The target is a thioesterase from Actinomycetes, possibly a single domain of the full protein.

Target sequence: MAPLTTALHLRWADTDHYGHVNNVTWLRYVEEARIRTFGLPDLPGTFDPARPPALAVLGAATFTMTAAARLEFTGELAYHGQSILADAWLSRTGSRSLDLSFRFVDEARTTTYLLAQTTLVVCDLADRRPRPLTGAEREALAPYRGDPLTFR

Starting binder: SIRIEMRANPDFVRIDVFFDDPAEKEEAIELMRELLKSFGFDPERFKVRFPSPFHIRFEVDLDALS

Modelled complex:
Amino acid sequence: MAPLTTALHLRWADTDHYGHVNNVTWLRYVEEARIRTFGLPDLPGTFDPARPPALAVLGAATFTMTAAARLEFTGELAYHGQSILADAWLSRTGSRSLDLSFRFVDEARTTTYLLAQTTLVVCDLADRRPRPLTGAEREALAPYRGDPLTFR
Amino acid sequence: SIRIEMRANPDFVRIDVFFDDPAEKEEAIELMRELLKSFGFDPERFKVRFPSPFHIRFEVDLDALS
């Protein structure tokens, strides 16, 4: 399955005084790509109703917690008013967890700036404990699956 | 380059930062502090260790945060 791709337009405020996107700003880009690609289980009404975001399948009685993250900064990004592409996919479905993977590249796909993976634990909102994914949830998430990233 | 690995569970939070160039050390520390804040943690409550010249570890025992 091909990854979902989001275009992120760089803003002048995203740069340091050396003219490059700083590493802290990259954390914001990862969050933006995650939300625009996968959504949130507890905020279902902010996206295209014809294309509900992937995590909406978990339902409003669910929240996620980040249990792990891996980031590898692989190139510097200079500002000149351009957009970059964020590829995003589900790289692993565990019993109670999901790995979401991201790759940030230029529009020509010749330079990779960041590789990222987050592990989300799926939790029941009422008791705030991890819960297993259901078979229906796993089936609904299957189209988003892709191979895991290789980190150094 | 800078590489980050974070693990969080009920017992502890640990973030490891690896960098290739001594000049990246200050940037790595700043990035770690911002990452902790983004997850809702106070960076000042973490122990900072230097397992090697190019490796910084931030760690807190969650029982100690009570």

Every structure and binding outcome here was computed, and none was measured.

The first step tested L31→Y, and the binder was predicted to underperform the reference, the best design so far. From the binder's helix, L31 had rested against the target's N23, L27 and F73. With tyrosine there was no reliable model of the complex, so it is only a guess that the ring was too bulky.

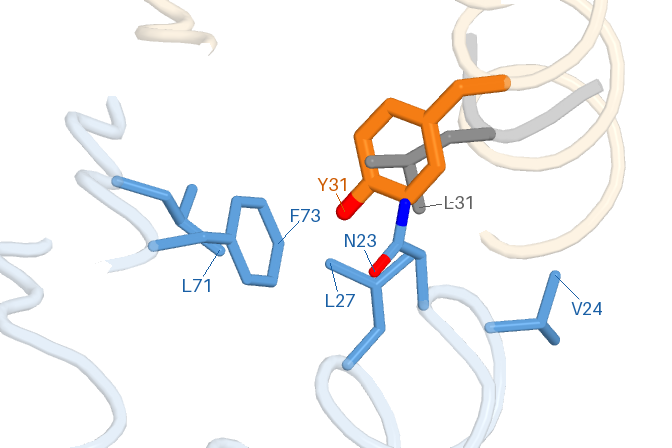
L31→Y, with the old side chain in gray, the new one in orange, and the target's N23, V24, L27, L71 and F73 in blue. Here and below, any dashes link polar atoms that lie close in one sampled model; the text counts only contacts that most of the models share.

For E34→Y, one helical turn along, the binding prediction was about unchanged. Glutamate had touched the target's V24, and tyrosine reached L27 as well. The extra hydrophobic contact brought no clear benefit, so the reference stayed.

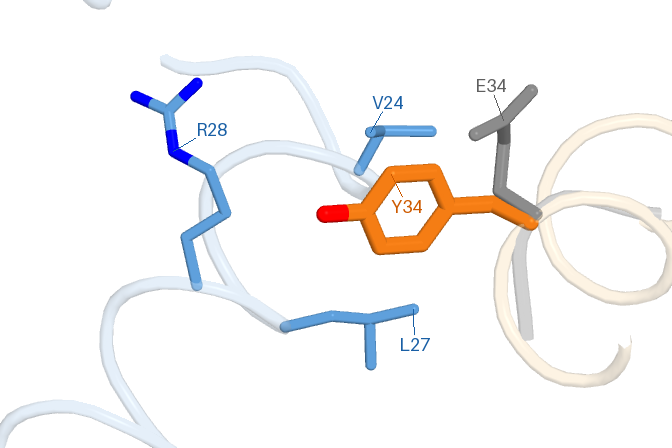
E34→Y beside the target's V24, L27 and R28.

With R3→N, in the binder's first strand, predicted binding came out weaker. Arginine had lain against the target's E72 and R152, whereas the shorter asparagine reached only E72. The binder's I2 also stopped packing against the target's F73. Arginine's reach may have helped seat this end of the strand.

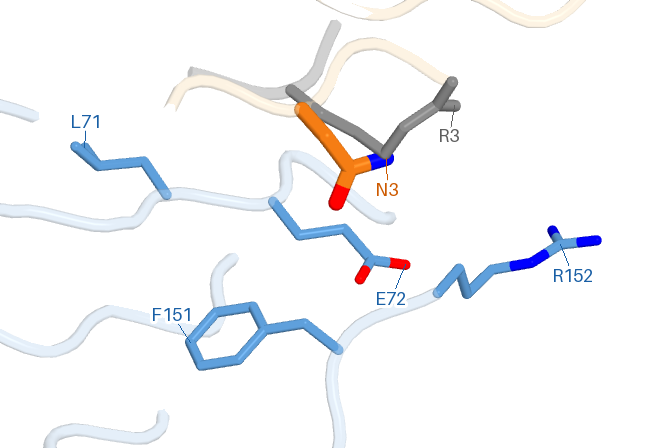
R3→N with the target's L71, E72, F151 and R152.

Next came A8→M, which was predicted to outperform the reference and was carried forward. Both residues packed against the target's A67 and made a backbone hydrogen bond to it, while the binder's M6 lost touch with target A68. Methionine offers more nonpolar surface to bury, but the contacts alone did not explain the gain.

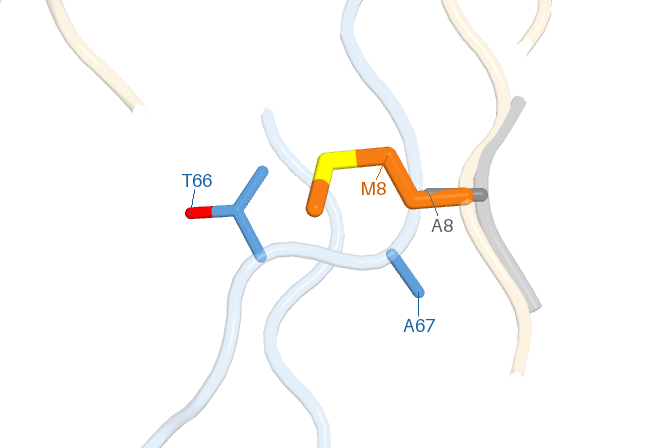
A8→M next to the target's T66 and A67.

The mutation L31→V weakened predicted binding. In this reference, leucine touched the target's N23, V24 and F73, and valine kept only N23. The shorter side chain apparently fell short of the hydrophobic patch in this setting, and leucine stayed.

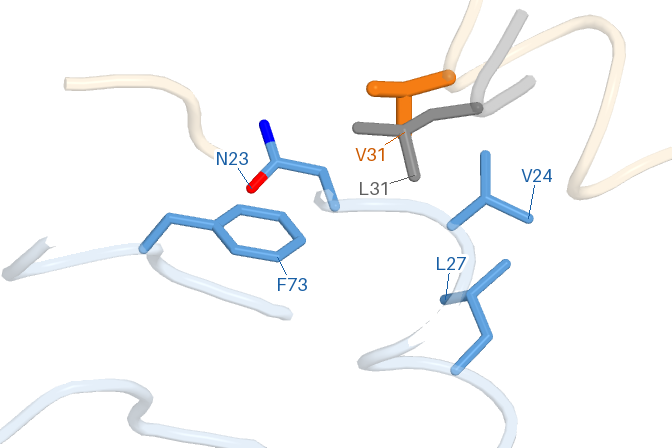
L31→V facing the target's N23, V24, L27 and F73.

With S1→G, M6→L, S38→Q and F39→Y together, modelled binding came out stronger, and all four entered the reference. L6 kept the backbone hydrogen bond to the target's A69 and added packing against it. G1 gave up serine's hydrogen bond to target R152, Q38 grazed target L27 and E31, and Y39 sat on target T66 as phenylalanine had. Elsewhere, the binder's E30 gained contact with target V24, while its I4 stopped packing on target L71. Leucine's fit may have helped, but no single mutation could be credited.

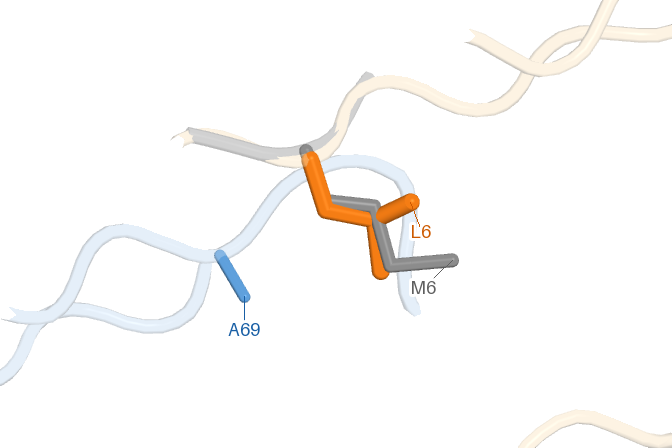
M6→L beside the target's A69.

The following step, V17→G, was predicted to beat the reference and was kept. Neither residue made lasting contact with the target from this spot in the binder's second strand. The binder's I4 did regain its packing against target L71, so removing the side chain may have let the first strand settle differently.

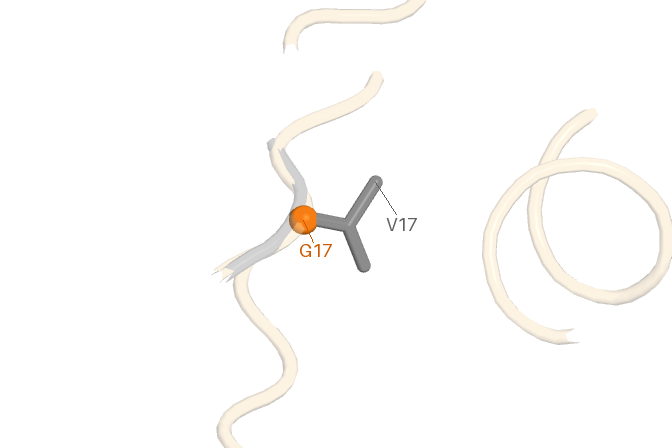
V17→G, with no target residue near enough to be drawn.

For E34→A, the computed verdict was little change, and the mutation was not adopted. Alanine touched the target's V24 just as glutamate had, suggesting that this contact needed neither length nor charge.

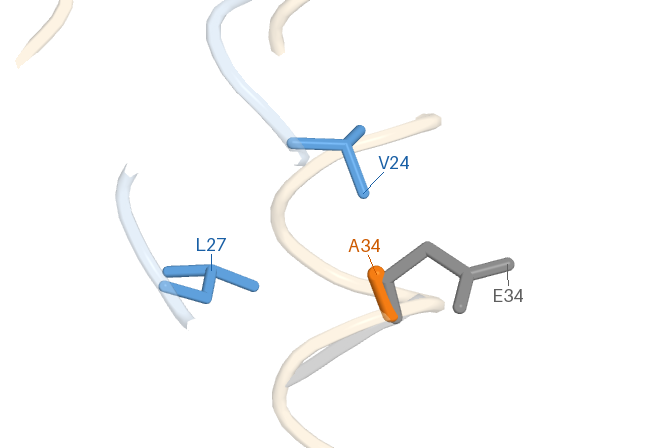
E34→A near the target's V24 and L27.

With I2→F, L31→W and L35→V, predicted binding came out far weaker. F2 and V35 kept their predecessors' contacts with the target's F73 and L27, respectively. W31 hydrogen-bonded to the backbone of target N23 but lost leucine's packing against V24 and L27. The binder's E27 also let go of target N23, and its L6 stopped packing on target A69. A large ring at position 31 could have displaced the helix, in keeping with the tyrosine result, though the other mutations may have shared the blame.

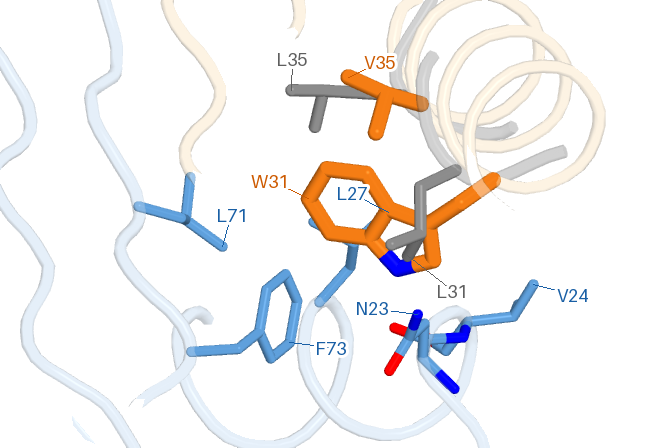
L31→W and L35→V among the target's N23, V24, L27, L71 and F73.

A binder carrying R7→M, M8→F and D20→G was predicted to underperform the reference. Position 7 still only brushed the target's A67 and A68, and F8 preserved methionine's contacts with target T66 and A67. Glycine, however, erased the salt bridge from the binder's D20 loop to target R152. The binder's I4 and E30 also lost their packing on target L71 and V24. The missing charge pair was a plausible cause, but was not tested alone.

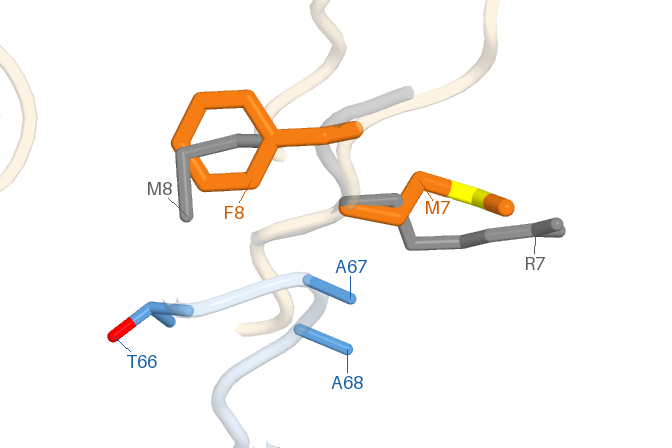
M8→F and R7→M along the target's T66, A67 and A68.

The combination L31→V, E34→A and S52→T improved predicted binding and became the reference. This time V31 reached the target's N23, L27 and F73, giving up only V24, which the binder's A34 still touched. Loop position 52 had no steady target contact before or after. Valine alone had hurt an earlier design and alanine alone had been neutral, so the gain may have depended on the combination or on the mutations adopted since valine was first tried.

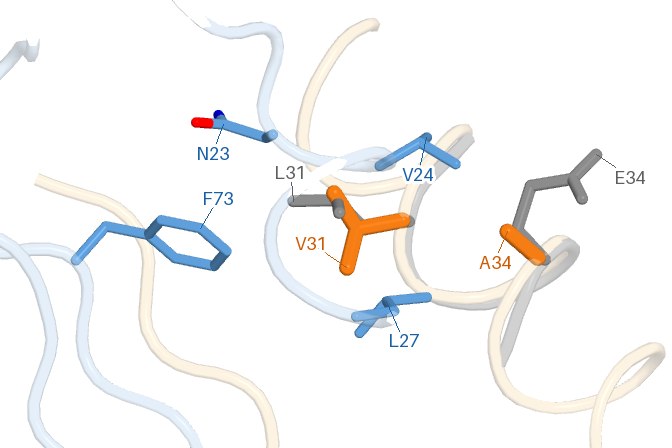
L31→V and E34→A against the target's N23, V24, L27 and F73.

With E27→D, V31→T, E44→D and R49→E, modelled binding came out about equal, leaving the reference in place. Threonine, shaped much like valine, held the same contacts with the target's N23, L27 and F73 despite its hydroxyl. Binder position 27 only skimmed target N23 either way, and positions 44 and 49 had no regular target partner.

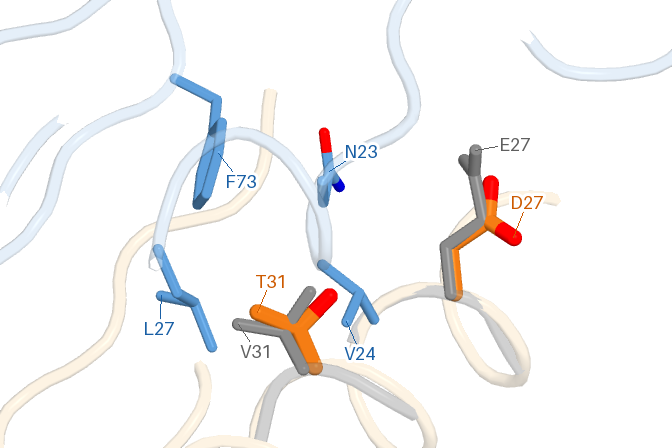
V31→T and E27→D with the target's N23, V24, L27 and F73.

Another step tried L6→I, and the binder was expected to perform like the reference. Isoleucine retained both the backbone hydrogen bond and the packing with the target's A69, as suits a conservative swap. The binder's R3 came close to the like-charged target R152, with no evident net cost.

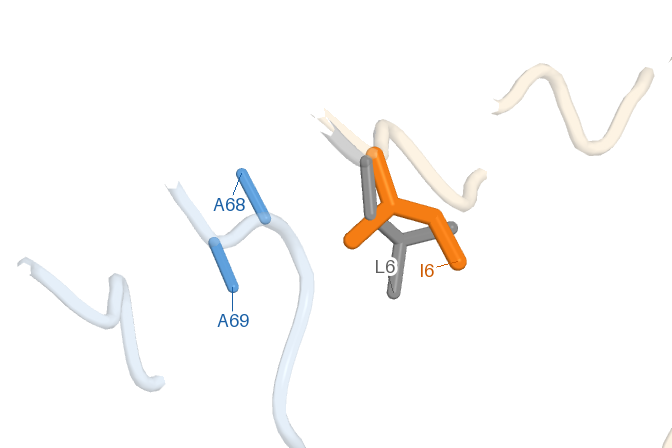
L6→I beside the target's A68 and A69.

The mutation L6→F left the binding prediction much the same. The backbone bond to the target's A69 survived, while the ring packed on T66, A67 and A68 instead. The binder's Y39 picked up target A69 and its Q38 settled against target E31, but its M8 lost target T66. The side chains seemed largely to trade places over the same surface, and leucine was retained.

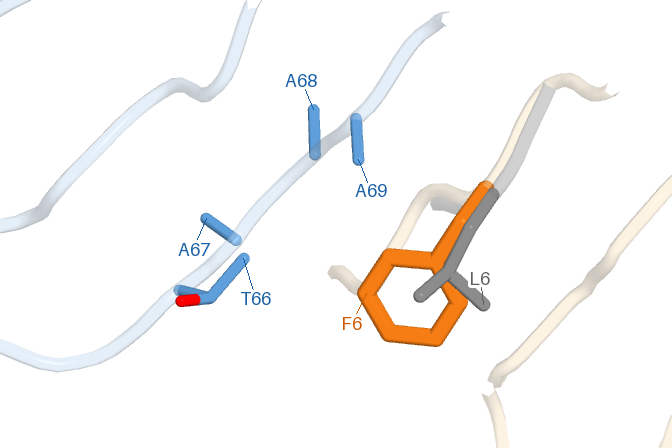
L6→F across the target's T66, A67, A68 and A69.

With E27→D alone, predicted binding again matched the reference. Both acids made only glancing contact with the target's N23, so there was probably little to gain or lose by shortening the side chain.

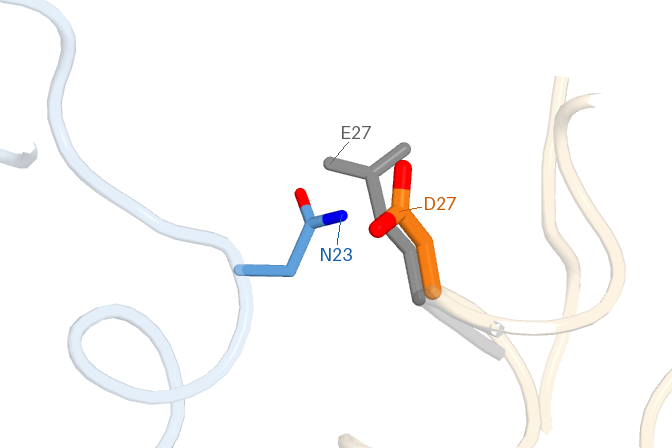
E27→D near the target's N23.

A design with G1→Y, L6→H and A34→G was predicted to fall far below the reference. Y1 gained a hydrogen bond to the target's E72 and packed against E72 and R152. H6 kept its backbone bond to target A69 but lost the packing, and G34 no longer rested on target V24. The binder's I4 and M8 also lost packing on target L71 and T66. Polar histidine on a nonpolar surface and helix-destabilizing glycine were both reasonable suspects, though their effects could not be separated.

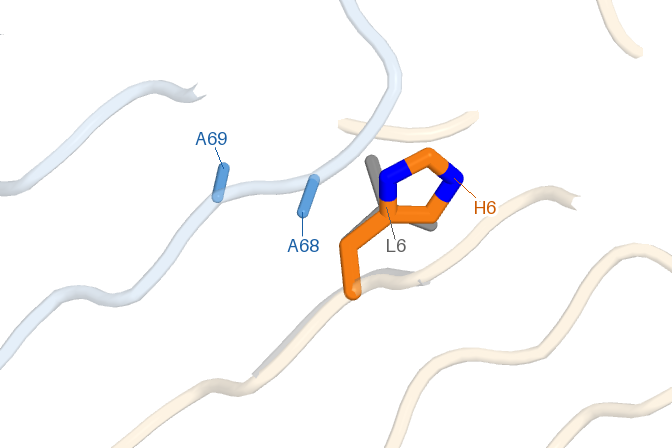
L6→H beside the target's A68 and A69.

The best design overall was the one produced by L31→V, E34→A and S52→T, which also inherited S1→G, M6→L, A8→M, V17→G, S38→Q and F39→Y. It was predicted to bind far better than the starting binder, with a confidently modelled interface.

Final binder: GIRIELRMNPDFVRIDGFFDDPAEKEEAIEVMRALLKQYGFDPERFKVRFPTPFHIRFEVDLDALS

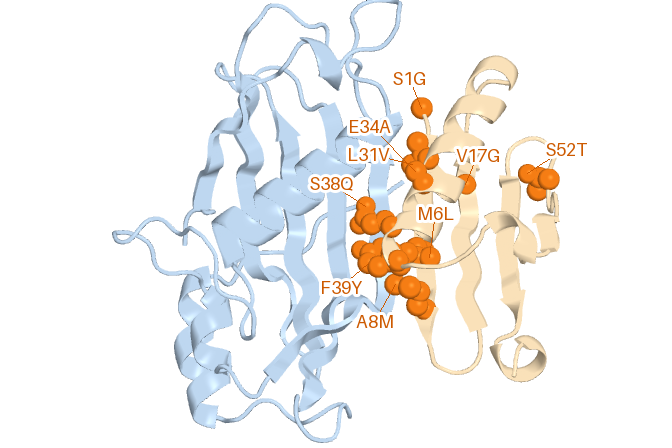
The final complex, with the target in pale blue, the binder in pale orange, and side chains that differ from the start as orange spheres.

For this target, the predictions favored a binder strand whose positions 2, 4, 6 and 8 made backbone hydrogen bonds to the target's F73, L71, A69 and A67. Those positions carried hydrophobic side chains, with methionine preferred to alanine at 8, and leucine, isoleucine and phenylalanine comparable at 6. Arginine beat asparagine at 3, and the binder's E5 and D20 formed salt bridges with target R70 and R152. Glycine was preferred to valine at 17, away from the interface.

On the binder's helix, the predictions favored a modest side chain at 31 against target N23, L27 and F73: leucine or, depending on the surrounding sequence, valine or threonine. The binder's L35 covered target L27, an aromatic at 39 sat on target T66, and position 34 accepted glutamate, alanine or tyrosine beside target V24. The predictions argued against large rings at 31 and, less directly because these came only in combinations, against histidine at 6, glycine at 34 and losing the acid at 20.